The starting design is an 80-residue minibinder that sits against a mostly helical surface of the site-specific recombinase XerD from Lachnospiraceae. Every structure and binding outcome here is a computational prediction, and none comes from an assay.

Target: MEDFIMYEEIFNQIRSAANKRNLKDSTIHAYCTSVAHFLNHTAKDIDALTTDDVDIFLTEKKLSGISPETYNHYHSGIRFFYKKILKKNWDDDDIPRMKRDRKLPTVT

Starting design: MSFEEKHARFMEYVREVLRELGSAEAKWAQVMGDFAYGLIERYRRAGDLARARRVEERFEELMDIYVEILREERERARRQ

A model of the two together, with the target as the first chain:
Amino acid sequence: MEDFIMYEEIFNQIRSAANKRNLKDSTIHAYCTSVAHFLNHTAKDIDALTTDDVDIFLTEKKLSGISPETYNHYHSGIRFFYKKILKKNWDDDDIPRMKRDRKLPTVT
Amino acid sequence: MSFEEKHARFMEYVREVLRELGSAEAKWAQVMGDFAYGLIERYRRAGDLARARRVEERFEELMDIYVEILREERERARRQ
């Protein structure tokens, strides 16, 4: 199987699924870009991908100093890929968006 | 001409079309060009030169296709 042709098919599936959902061209572009960066970083066969791979990638992006907005763009695009294309279970508690910890100082 | 030189010229052309038209086709070409380059770099770093070369050859074919699509798109836009 040609490695690049398989990736061409994956990106076509992302575009098709996003178009079926009437997502804007800018959103489709952001999703494809996010998935492309993720796949290049992870260097795993598609069949071997887990949510741990996503956590590693997003953690490295966070530590690199990207903005919360950019982080959440990656999160949304990769979440779409896992749920709609790979059909894998995704646990939002395991891979949260960046905003969840700002109001942490409780009285406890 | 090396793959890197062909790719750089291709990406420059894609960015030019993006600035002019902002089309879905140009956005798609940009995503694929960035992805192909990153994948080639990854395989080269891993020492898998055969895979890197296969990606180069496939994407060289795609660059010709994308350039033709974008050229036709620009011609249509300029006639209006």

The binder's second helix lays M32, F35, A36 and L39 against target F4, while its third adds V55, R58, F59 and L62. Binder W28 rests on target F11, R15 and C32. Salt bridges link binder R51 and R54 to target D3, and binder R58 to target E8. Each mutant is made from, and compared with, the current lead, initially this design.

What is R58W likely to do to binding? Likely diminish it greatly. Binder R58 lies against target F4 and I5 and pairs with E8, whereas the mutant has no reliable pose. Losing the charge pair while adding a rigid ring is a plausible cause.

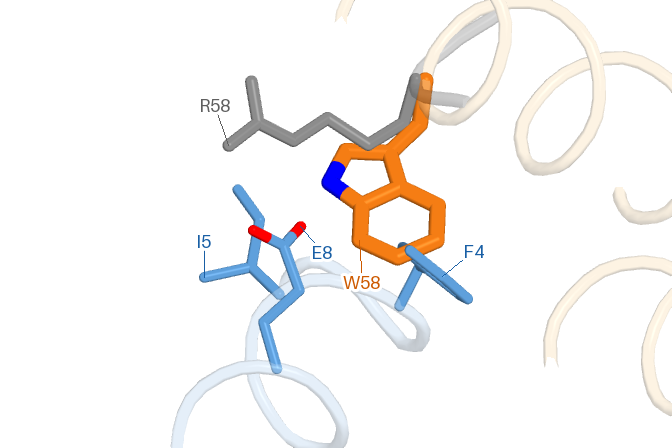
R58W on the earlier design's pose, with the old side chain gray, the new one orange and target F4, I5 and E8 blue. Each close-up shows one of several predicted models, with close polar atoms joined by dashes; some don't hold up in repeat predictions, and the text doesn't count them.

Would V31Y+L39M hurt how this binder sticks to the target? Yes, it is predicted to hurt badly. Binder V31 grazes target C32 and T33, while binder L39 meets F4 and Y7 and makes a backbone hydrogen bond with N40. The mutant cannot be placed with confidence. Tyrosine may crowd the interface, but neither mutation is tested alone.

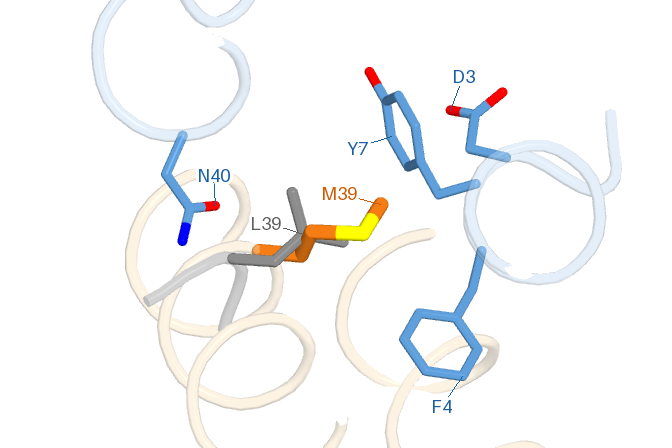
L39M beside target D3, F4, Y7 and N40.

What verdict describes the predicted binding consequence of D34E+E41Q? Improvement. Both sit in the second helix, where position 34 only brushes target N40 and position 41 has no lasting contact, before or after. Binder R42 gains contact with target K44 and a salt bridge to D45, so the benefit may be indirect. Both mutations carry forward.

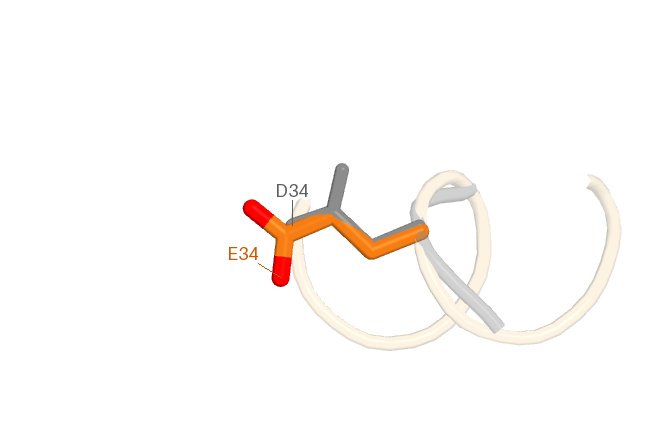
D34E, with the old binder laid onto the new pose and no target residue near enough to draw.

Is F35H+R54H a better, worse or equivalent binder? A far worse one, by prediction. In the current lead, F35 nestles among target F4, Y7, L39 and N40, and R54 pairs with target E2. No dependable pose remains, perhaps because histidine replaces neither a nonpolar ring nor a full positive charge well.

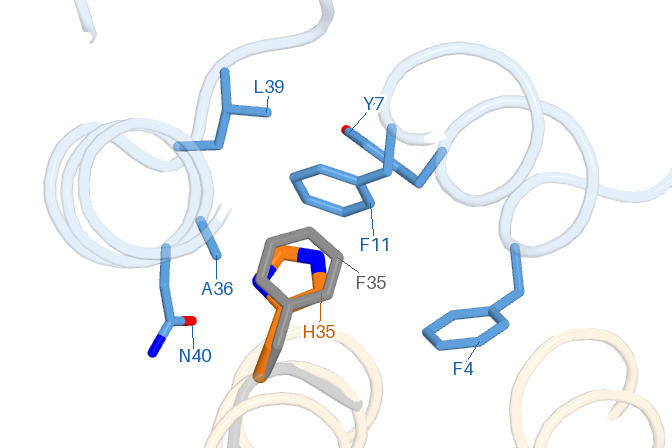
F35H on the earlier pose, among target F4, Y7, F11, A36, L39 and N40.

How is L39W+R58N likely to affect binding? It should weaken it sharply. Binder L39 touches target Y7 and binder R58 bridges to E8, but the mutant's placement is uncertain. Tryptophan may be too bulky, and asparagine is too short and neutral to reproduce arginine's salt bridge.

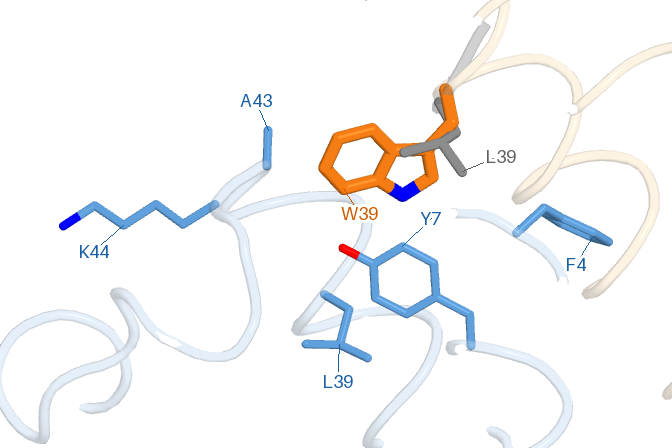
L39W near target F4, Y7, L39, A43 and K44.

Would F35H alone hurt the binder's grip? Yes, it is expected to hurt severely. Even with binder R54 intact, no convincing pose emerges. The largely nonpolar patch formed by target F4, Y7 and L39 apparently suits phenylalanine much better than a smaller, polar ring.

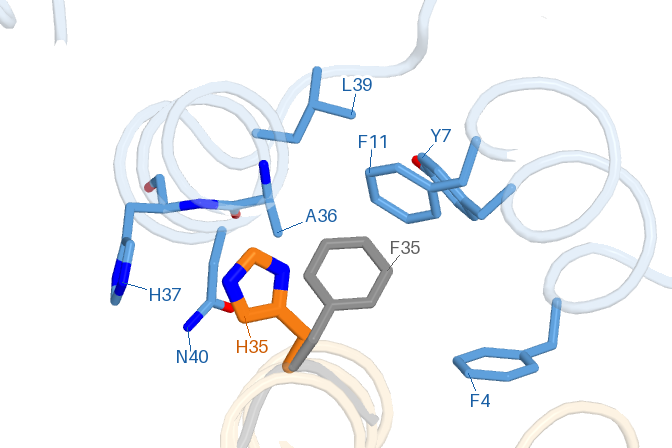
F35H on the earlier pose, with target F4, Y7, F11, A36, H37, L39 and N40.

What is predicted for binding with L39D+V55P? Decline, and a steep one. Binder L39 and V55 cover target Y7 and F4 respectively, and the mutant finds no clear seat. Aspartate puts a charge against an aromatic surface and proline can break the third helix, so either could be responsible.

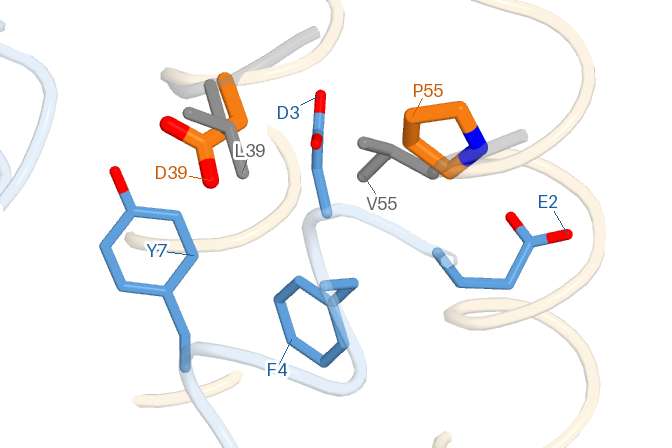
L39D+V55P on the earlier pose, near target E2, D3, F4 and Y7.

Does A36V+F59M make a better, worse or equivalent binder? A worse one, as modelled. Binder V36 still touches target F4, but M59 loses that contact, as does F35. Binder R51 loses a salt bridge to target D45, although R42 gains a hydrogen bond to Y7. Packing around F4 seems disturbed, with neither mutation isolated as the cause.

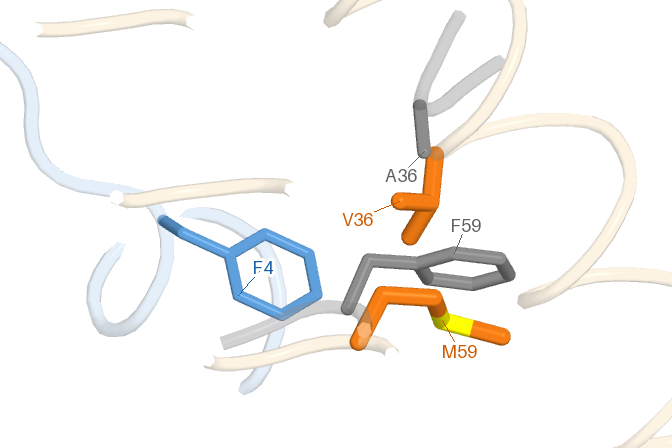
A36V+F59M around target F4.

What is A36G+R58V likely to do to binding? Likely reduce it substantially. The pose shifts: binder G36 only skims target F4, and V58 meets M1 instead of F4, I5 and E8. Binder R42 and R51 also lose their salt bridges to target D45. The smaller residues probably leave F4 poorly enclosed.

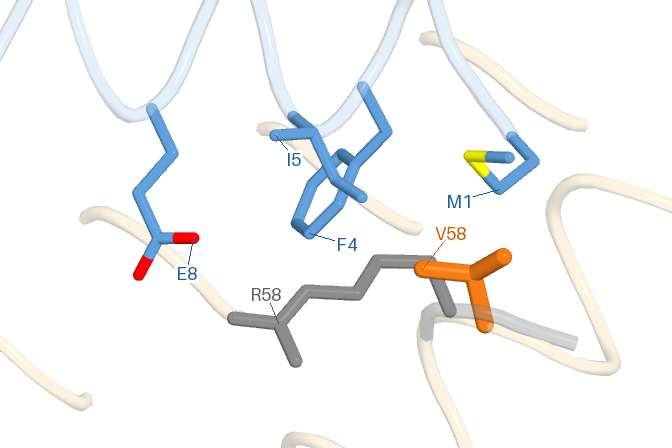
R58V with target M1, F4, I5 and E8.

Would A36M+V55R hurt binding? Yes, the predicted loss is large. Binder A36 and V55 both lie against target F4, and their longer replacements yield no trustworthy pose. Space around that ring may be too tight for them.

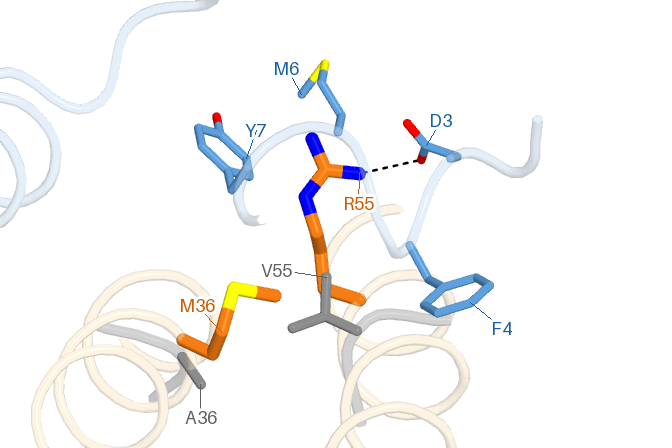
A36M+V55R beside target D3, F4, M6 and Y7.

Which word sums up the expected effect of F35Y+L39R on binding? Decline. Binder Y35 hydrogen-bonds to the backbone of target M6 but leaves F4 and Y7. Binder R39 keeps Y7 and bonds to the backbone of target L39, while both salt bridges to target D45 disappear. The new polar contacts apparently do not repay these losses.

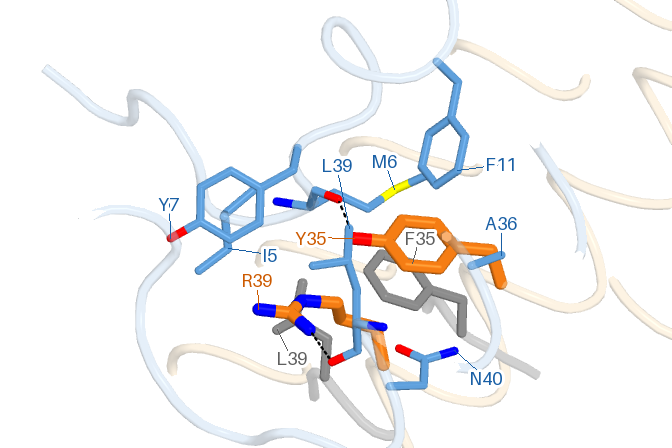
F35Y+L39R among target I5, M6, Y7, F11, A36, L39 and N40.

How does V55M rate as a binder: better, worse or equivalent? Worse, in the prediction. Methionine touches target F4 just as valine does. Binder L39 regains its backbone hydrogen bond with target N40, but R42 loses target K44 and D45. The longer side chain may nudge the binder enough to disturb contacts elsewhere.

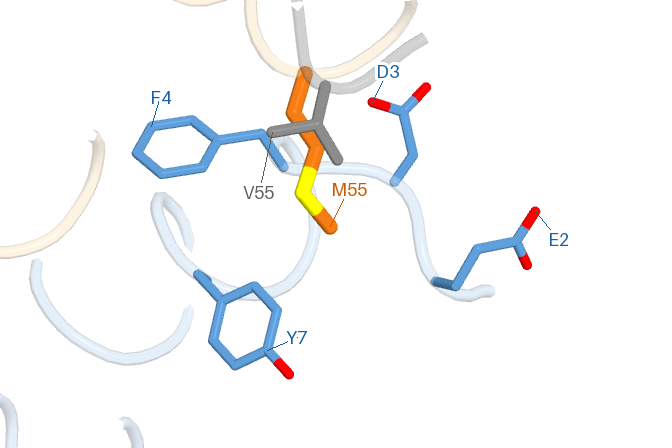
V55M near target E2, D3, F4 and Y7.

What should F35L+A36I do to binding? Likely diminish it markedly. Both original binder residues contact target F4, and the mutant has no well-defined pose. Shrinking the aromatic side chain while enlarging its neighbor probably spoils the fit, even though both replacements are hydrophobic.

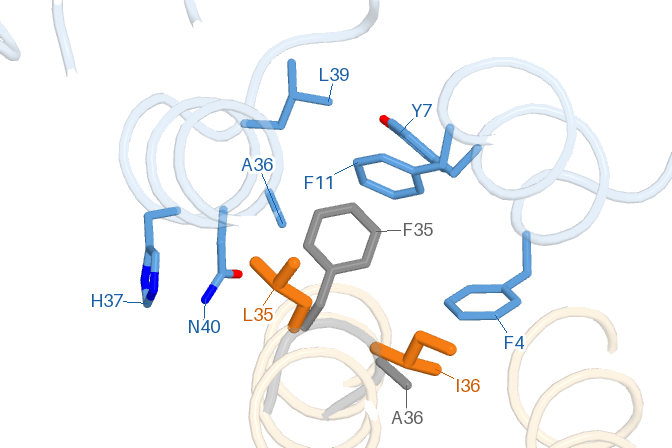
F35L+A36I on the earlier pose, with target F4, Y7, F11, A36, H37, L39 and N40.

Would K27M hurt how the binder sticks? No, it is actually predicted to help. In the second helix, K27 has no stable target contact, whereas M27 lies against target D25 and H29. Binder W28 trades target C32 for N12, and R51 loses its bridge to D45. A flexible, uncharged side chain seems to extend the packed surface. K27M joins the current lead.

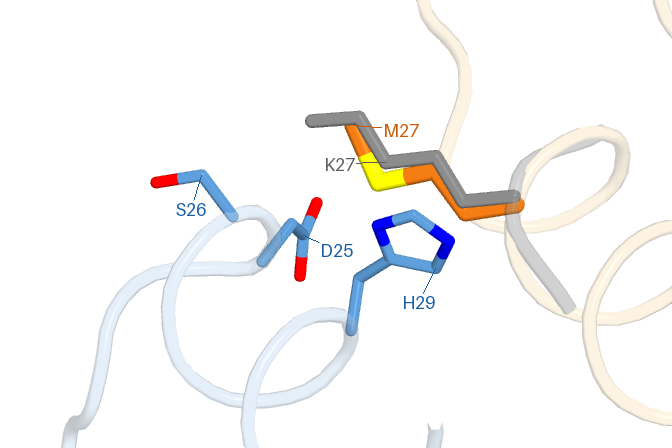
K27M beside target D25, S26 and H29, with the old binder laid onto the new pose.

What verdict fits the computed binding outcome of F35N+V55M? Decline, by a wide margin. Binder F35 now contacts target F4, Y7, F11, A36, L39 and N40, and V55 touches F4. The mutant cannot be positioned reliably. Small, polar asparagine is unlikely to fill the ring's place, and V55M was already unfavorable alone.

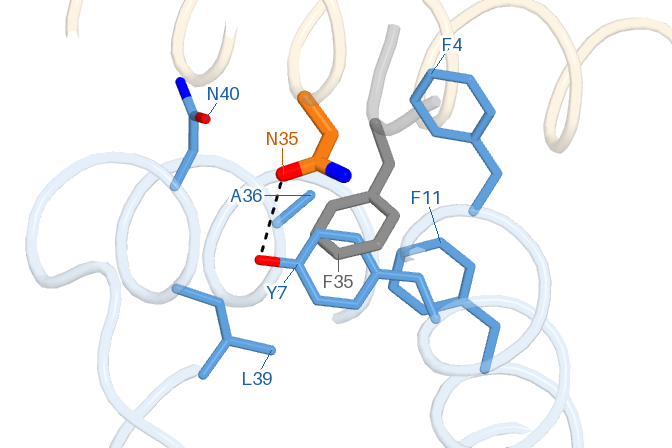
F35N among target F4, Y7, F11, A36, L39 and N40.

Is W28H+F59M better, worse or equivalent as a binder? Better, according to the prediction, and both mutations are kept. Binder H28 retains target R15 but gives up F11 and N12, while M59 maintains contact with F4, which it did not do alongside A36V. These contacts do not explain the gain, and neither mutation can take sole credit.

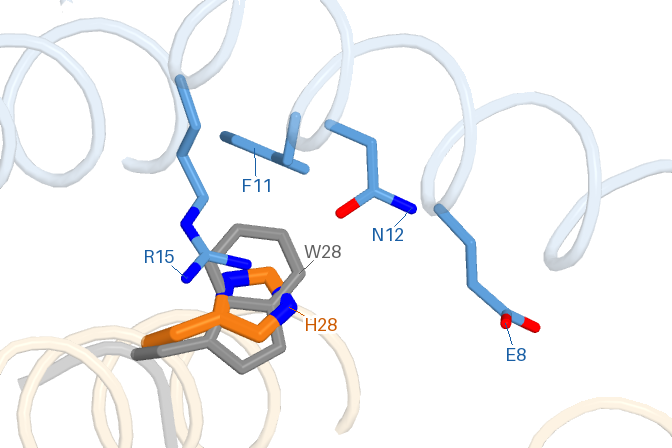
W28H near target E8, F11, N12 and R15.

The best design overall carries K27M+W28H+D34E+E41Q+F59M. It is predicted to bind far better than the starting design, with a confidently modelled interface.

Final design: MSFEEKHARFMEYVREVLRELGSAEAMHAQVMGEFAYGLIQRYRRAGDLARARRVEERMEELMDIYVEILREERERARRQ

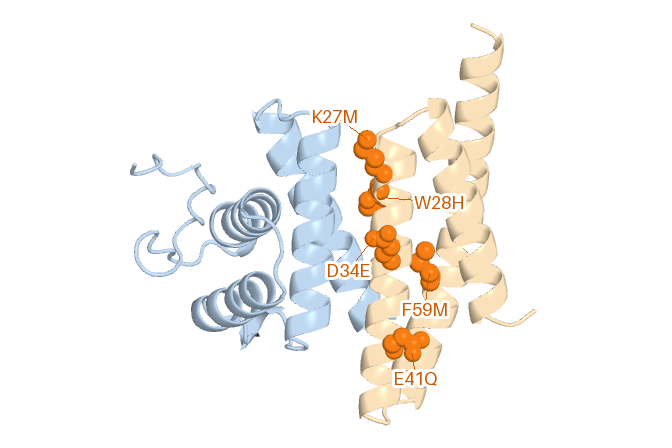
The final complex, with the target pale blue, the binder pale orange and side chains that differ from the start as orange spheres.

The predictions favor a binder that closely encloses target F4 and covers neighboring Y7 and F11. On the binder, that means phenylalanine at 35, alanine at 36, leucine at 39 and compact valine at 55, supported by nonpolar M32, L62 and methionine or phenylalanine at 59. Arginine at 58 suits the site by combining packing against target F4 with a salt bridge to E8.

Around this core, the favored design puts methionine at 27 against target D25 and H29, and histidine at 28 against target R15. Binder E25, Q30 and R51 make polar links to target R15, H29 and D3 respectively, while E34 and Q41 appear to help indirectly as a pair.

The predictions argue against a polar residue at binder position 35, replacing R58, or lengthening V55. Changes at binder positions 36 and 39 also fare poorly, though they appear only in double mutants. Every predicted gain includes a mutation outside the cluster around target F4, which makes the interface's edges the more promising place to explore.